User: A tryptophan sits on a loop of my target, an unannotated protein from an unclassified Lentimonas, possibly just one domain of it. How does a 90-residue minibinder meet that surface?

Target: MFEKFKNKPSSDDAPRFEPRWKEELHCYYKKHHFLLEFTMGKLGTYFPIESTWKESAPQKLKNDWAYVRDEAEKWSKKNNAGFYVDQTAWIHFYGNN

Starting binder: SSGEFLRRALKKQRILEGVLRAMEEAEADPELLREYREALADFLDVVEEIIRAGGRETEELRFALFLGYRDAAYLIKQFERRAEEAAARQ

Computed backbone of the complex, before any changes:
């Protein structure tokens, strides 16, 4: 039986963002799942600087920082949340590199 | 390549240690400092585990490093928020 209430990862076309409890913003993009910092200070998304992204991202995503940044900003604005590129912001990618 | 995971962990360690010095120079709230020192100590335990693993990047160690950094980052944001609030009241 399929559950109709769960958000599913999007296709490779654009990232999908889902806020969760515990100050996590879940992102699904190109079959990868990663976490962004959300609502940790001023209400908003705290996106990592490019060097932090490149240190952690799977190889297929290492060059997608600017695109995902821009999409996260669009999502944040659409949801009345701030958007900050922050030097100490964390990111976590699930799964194998 | 080889050793890259450990180098990333040590870079994060240096960031967290630098923030500790900034908190101390700013005379941050003693309870916040105590909590941050504890979070930093926990992070250093993870770095030690990475060293014992020869710098090998496993999912378990990646997650432990993330959690340790996230705990410290939360306290950094609390420090910054309190500093902003104090400045606004002046």
């Amino acid at each position: 039986m399929f559950e109709k209430f769960k958000n599913k990862p999007s296709s490779d076309d654009a990232p999908r963002f889902e806020p969760r409890w515990k100050e996590e913003l879940h992102c699904y993009y190109k079959k990868h799942h990663f976490l962004l910092e959300f609502t940790m200070g001023k209400l908003g998304t705290y996106f990592p600087i490019e060097s932090t992204w490149k240190e952690s991202a799977p190889q297929k995503l290492k060059n997608d920082w600017a695109y995902v940044r821009d999409e996260a900003e669009k999502w944040s604005k659409k949801n009345n949340a701030g958007f900050y590129v922050d030097q100490t912001a964390w990111i976590h990618f699930y799964g194998n590199n | 390549s080889s050793g890259e995971f450990l180098r990333r962990a040590l870079k994060k360690q240096r960031i967290l240690e630098g923030v500790l010095r900034a908190m101390e120079e700013a005379e941050a709230d003693p309870e916040l400092l105590r909590e941050y020192r504890e979070a930093l100590a926990d992070f250093l335990d993870v770095v030690e585990e990475i060293i014992r693993a020869g710098g090998r990047e496993t999912e378990e160690l990646r997650f432990a490093l993330f959690l340790g950094y996230r705990d410290a980052a939360y306290l950094i944001k609390q420090f910054e928020r309190r500093a902003e609030e104090a400045a606004a009241r002046q």

Advisor: Every structure and outcome here is a model's prediction, untested by experiment. The tryptophan is the target's W90, and binder helix 3 lies across it with F66, Y69 and R70. Nearby are the target's acidic E24, E37 and D86, while helix 1 reaches the target's E55. The starting binder is the baseline until a mutant improves on it.

User: What does K77->L do in the binder?

Advisor: It is expected to hurt. K77 forms salt bridges with the target's E37 and D86 and rests against M40 and Y46, whereas the mutant has no reliable pose. Leucine keeps a greasy side chain but drops the charge, which probably matters between these acids.

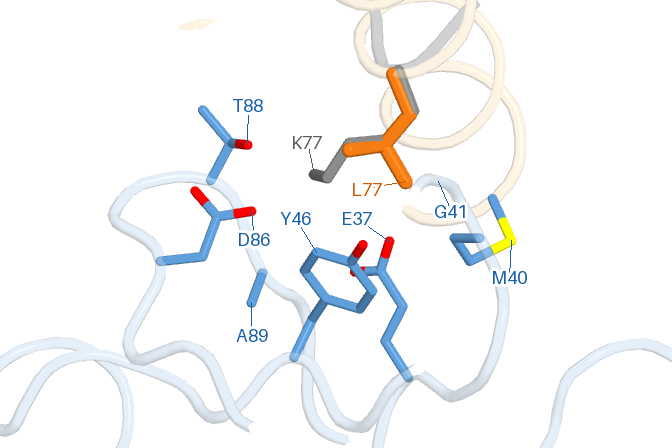
K77->L laid onto the baseline pose near E37, Y46 and D86, with the old side chain gray, the new one orange and target residues blue. Only one of the repeated predictions is pictured each time, with dashes for its possible hydrogen bonds; the text follows the consensus of the predictions, so the two can differ.

User: And Y69->F?

Advisor: Predicted binding is about unchanged, and the baseline stays. Y69 lies against the target's W90, as a phenylalanine ring could too. The mutant's pose is uncertain, though, so this is weak evidence that the hydroxyl is dispensable.

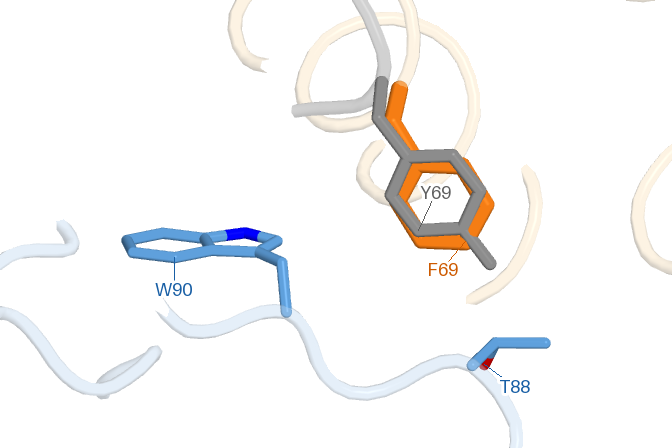
Y69->F beside the target's T88 and W90.

User: What about K77->R?

Advisor: That is a large predicted gain. Arginine keeps the salt bridge to the target's E37 and the contact with Y46, gives up D86 and M40, and adds a hydrogen bond to T88. Its broad charged tip may bridge these groups better than lysine can. Elsewhere, binder I15 settles against T88, while R8 loses its hydrogen bond to the E55 backbone and F63 eases away from H92. R77 enters the baseline.

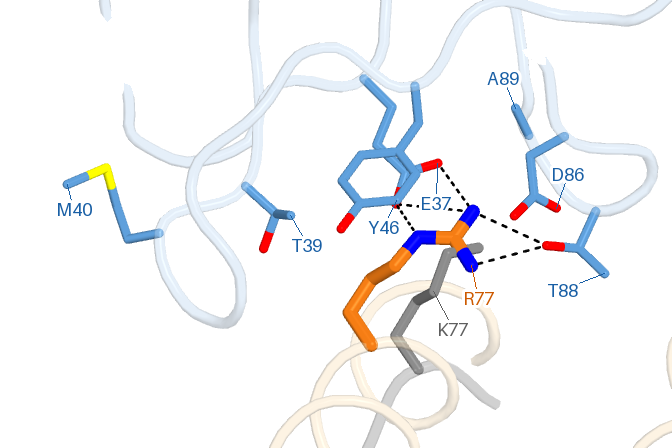
K77->R among the target's E37, Y46, D86 and T88.

User: How does R70->H fare?

Advisor: Predicted binding is sharply reduced. R70 pairs with the target's E24 and leans on W90, but with histidine the binder cannot be placed with confidence. Being shorter and mostly uncharged, histidine probably cannot serve both partners.

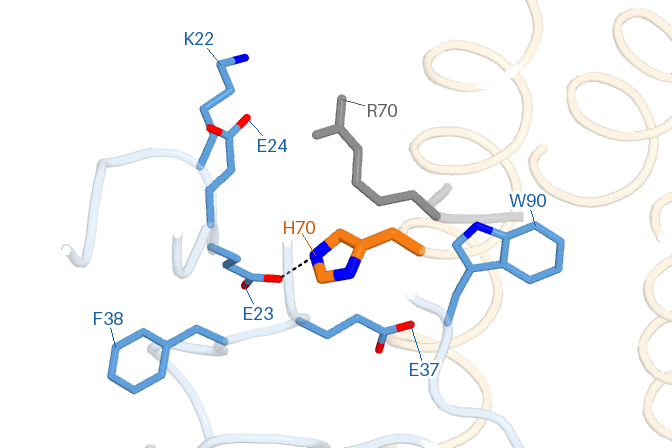
R70->H near the target's K22, E24 and W90.

User: Q78->K?

Advisor: It is predicted to be neutral and is not kept. Neither glutamine nor lysine touches the target consistently, so the added charge seems to have no partner.

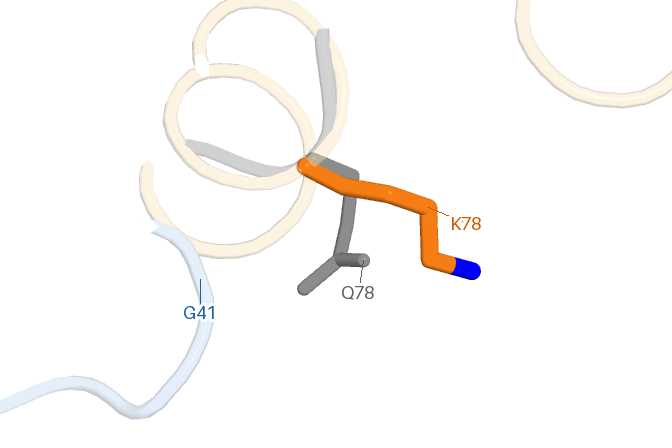
Q78->K near the target's G41.

User: What happens with K11->N, on helix 1?

Advisor: It is expected to make little difference, so K11 stays. Lysine lies against the target's E55 and forms a salt bridge with it, while asparagine only grazes it. That bridge apparently contributes little.

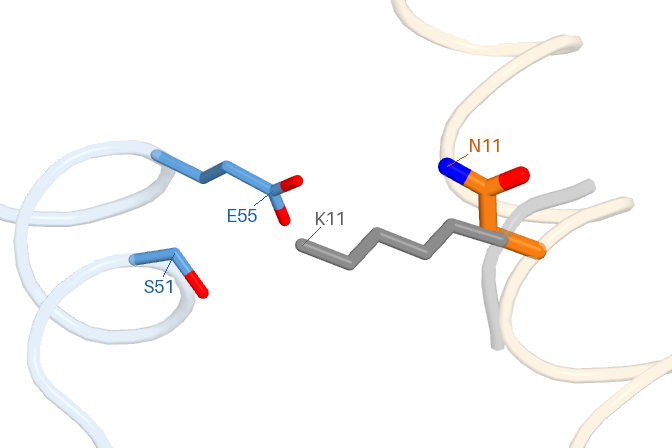
K11->N near the target's S51 and E55.

User: And R70->K?

Advisor: This change is expected to help. Lysine preserves the salt bridge to the target's E24 and the contact with W90, and adds packing on E24 and a hydrogen bond to the K22 backbone. Binder R77 also nestles against E37. The slimmer side chain may fit better while still delivering a positive charge. The baseline now carries K70 and R77.

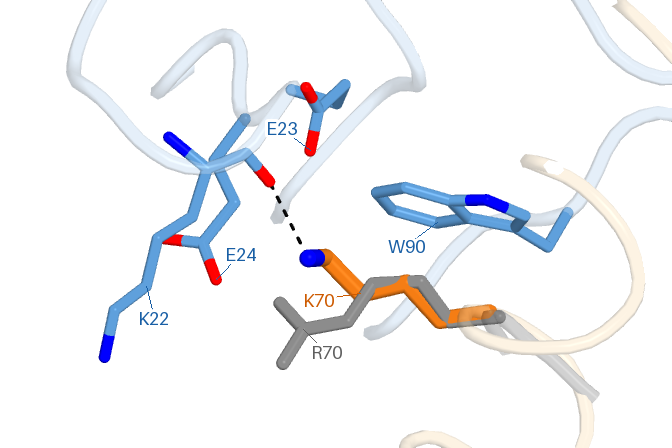
R70->K with the target's K22, E24 and W90.

User: What does K70->N give?

Advisor: A large predicted loss. In place of lysine's contacts with the target's K22, E24 and W90, there is no dependable pose. Asparagine can form hydrogen bonds, but likely lacks the reach and charge needed here.

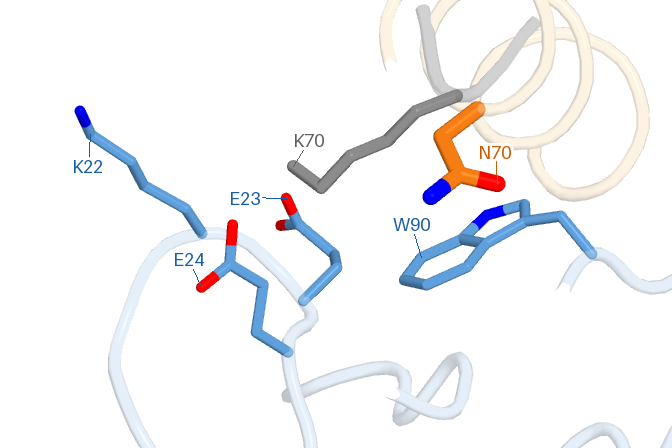
K70->N laid onto the baseline pose by the target's K22, E24 and W90.

User: And K70->Y?

Advisor: That is predicted to be strongly deleterious, again without a convincing pose. Tyrosine is long and could in principle stack on the target's W90, but it offers E24 no charge. Together with histidine and asparagine, it suggests this position needs a flexible, positive side chain.

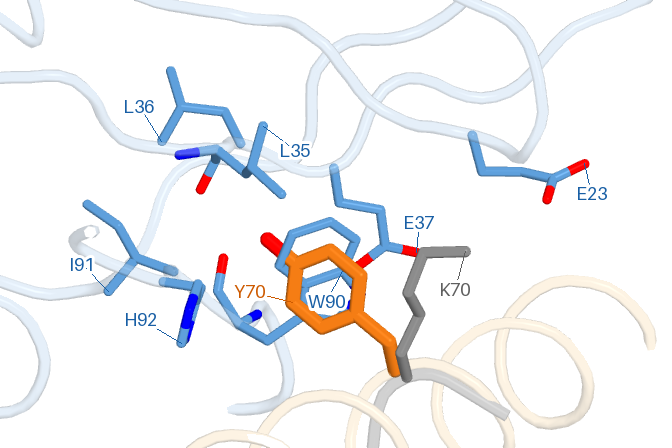
K70->Y laid onto the baseline pose near the target's L35, E37 and W90.

User: What about E24->I, at the binder's own position 24?

Advisor: Predicted binding is greatly reduced. This helix 1 residue has no lasting contact with the target before or after. Binder K70 does lose its salt bridge to the target's E24, so the effect may be indirect, but the contacts don't show how.

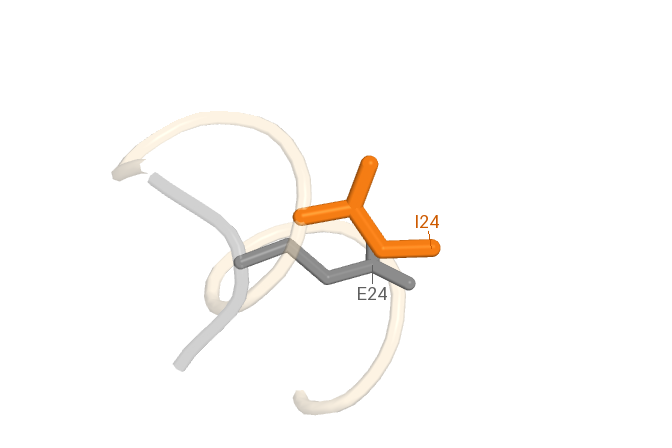
The binder's E24->I, with no target residue close enough to draw.

User: F66->S?

Advisor: It is expected to hurt badly. F66 fits against the target's L35, W90 and H92, and the serine mutant has no trustworthy pose. A small polar group presumably leaves that largely hydrophobic patch uncovered.

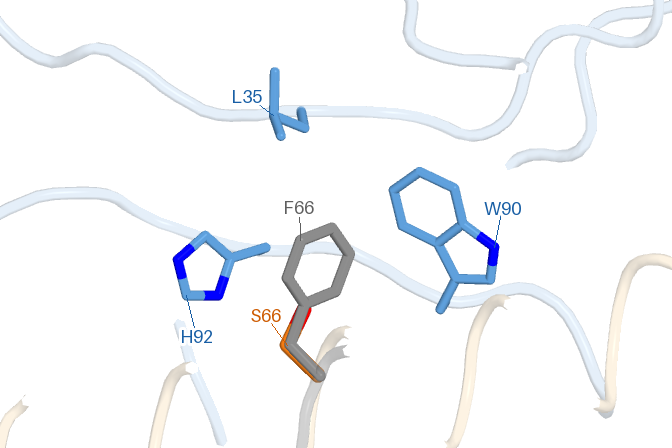
F66->S laid onto the baseline pose by the target's L35, W90 and H92.

User: What if D45->G, F63->E and E80->K come together?

Advisor: The combination is predicted to be beneficial. Binder E80 sits near the like-charged target D86, and K80 turns that likely repulsion into a salt bridge. F63 only brushes the target's H92, whereas E63 hydrogen bonds to it. Position 45 stays out of contact, and binder R62 loses its bond to the G95 backbone. Both new contacts are plausible contributors, but no single change can be credited. All three join the baseline.

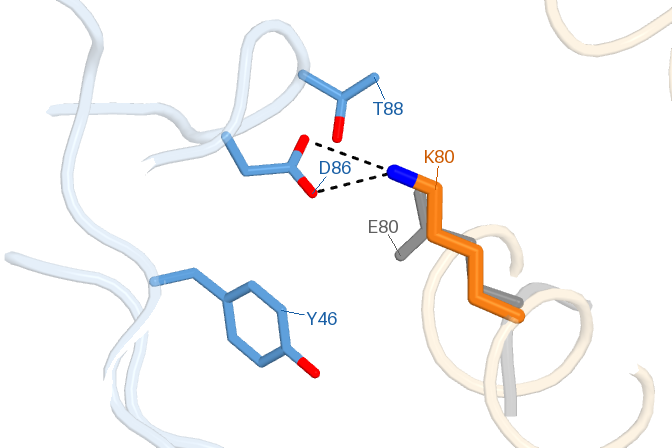
E80->K near the target's Y46, D86 and T88.

User: How about R62->K, A73->S and R82->E?

Advisor: They bring a large predicted loss, which the contacts do not explain. K62 retains arginine's hydrogen bond to the target's F93 backbone and adds packing on H92. A73 skims E37 and W90, while S73 hydrogen bonds to W90. Position 82 stays clear of the target, and binder R81 now meets G41. Extra contacts evidently do not guarantee a better design.

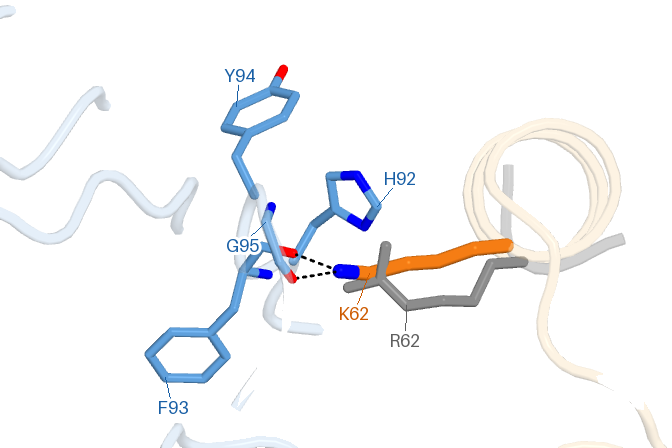
R62->K beside the target's H92, F93 and G95.

User: And F66->Y with K70->P and K80->E?

Advisor: Predicted binding is much reduced, and no clear pose emerges. Tyrosine brings a hydroxyl to the patch around the target's L35, proline removes the lysine reaching K22 and E24 and may distort helix 3, and glutamate again faces D86 with a like charge. Any of these could contribute, so tyrosine alone remains untested.

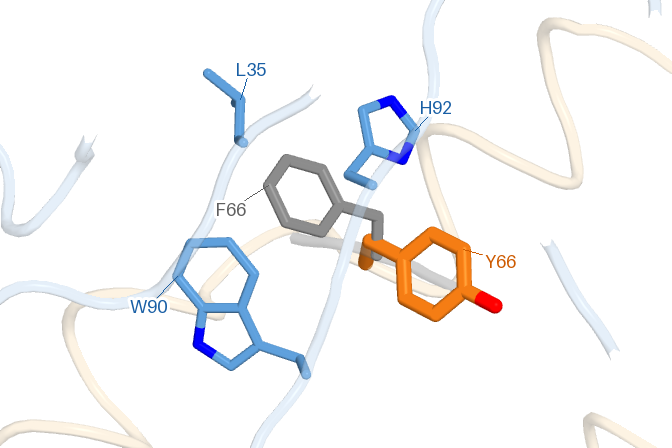
F66->Y laid onto the baseline pose by the target's L35, W90 and H92.

User: What do Y69->N, A73->R and R77->Y do?

Advisor: They are expected to hurt considerably, and the binder adopts a different pose. In the baseline, Y69 rests on the target's T88 and W90 and hydrogen bonds to the T88 backbone; N69 bonds to E37 instead. Y77 has no stable contact, while R73 takes over much of R77's role with E37, D86, Y46 and T88. That pocket seems to attract arginine, but filling it from position 73 does not rescue this mutant.

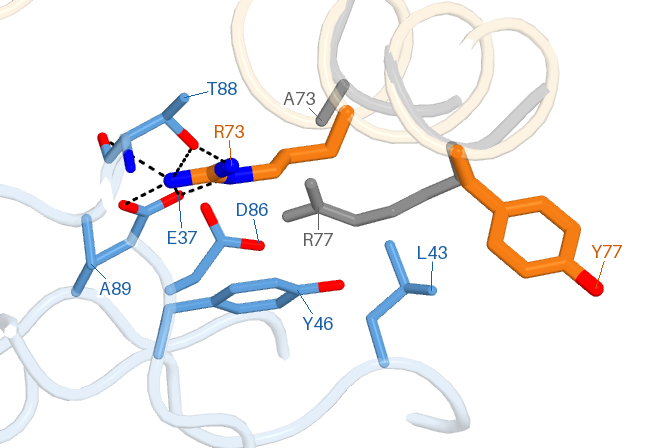
A73->R and R77->Y near the target's E37, Y46, D86 and T88, with the old binder laid onto the new pose.

User: R8->H?

Advisor: This is predicted to be highly deleterious. R8 lies against the target's E55, and with histidine the pose becomes uncertain. Length or positive charge may matter, though so modest a contact hardly explains the size of the effect.

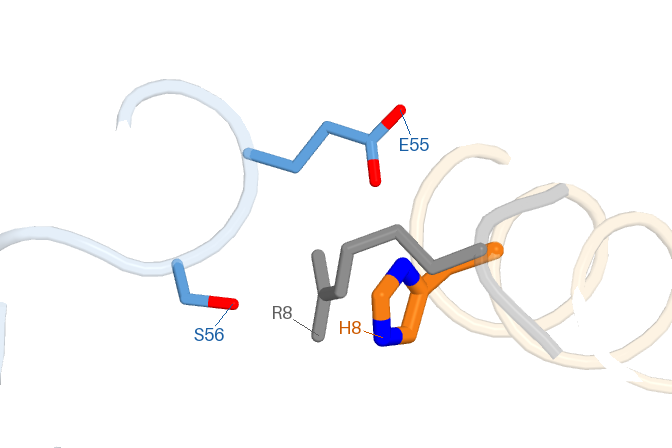
R8->H near the target's E55 and S56.

User: And R8->Q, F66->I and K70->L together?

Advisor: The result is a steep predicted loss, with no secure pose. The mutant removes the arginine beside the target's E55, the ring against L35, W90 and H92, and the charge near E24. Each position has already proved sensitive in the predictions, so the blame cannot be divided.

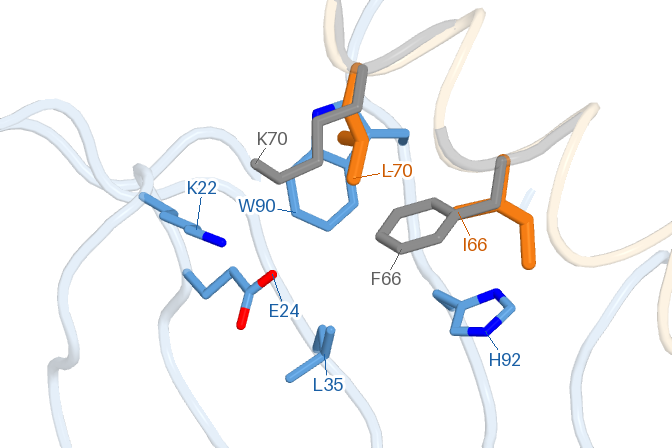
K70->L and F66->I laid onto the baseline pose near the target's E24, L35, W90 and H92.

User: Which design comes out best overall?

Advisor: The one carrying D45->G, F63->E, R70->K, K77->R and E80->K. Its predicted binding is far better than the starting binder's, and its interface is modelled with confidence.

Final binder: SSGEFLRRALKKQRILEGVLRAMEEAEADPELLREYREALADFLGVVEEIIRAGGRETEELREALFLGYKDAAYLIRQFKRRAEEAAARQ

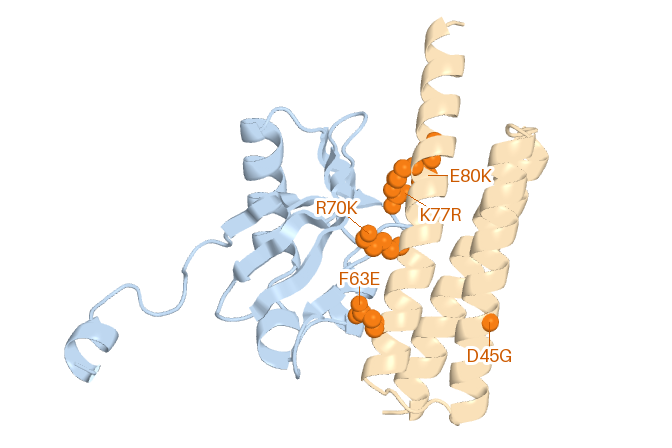
The final complex, with the target pale blue, the binder pale orange and side chains that differ from the start as orange spheres.

User: So what does this target want from a binder?

Advisor: The predictions favor a helix that covers the target's W90 and offers positive charge to the acids around it. Binder position 66 suits phenylalanine, against L35, W90 and H92, with the ring of Y69 alongside. Position 70 prefers lysine, then arginine, reaching past W90 toward E24 and K22. Position 77 prefers arginine, engaging E37, Y46, D86 and T88. K80 opposite D86 and E63 beside H92 look useful, though they are supported only jointly with G45.

On helix 1, the predictions favor keeping R8 and, for unclear reasons, the binder's E24, while positions 11 and 78 tolerate the changes tried. They argue against uncharged side chains at 70 or 77, a small polar one at 66, and judging a change by its added contacts alone.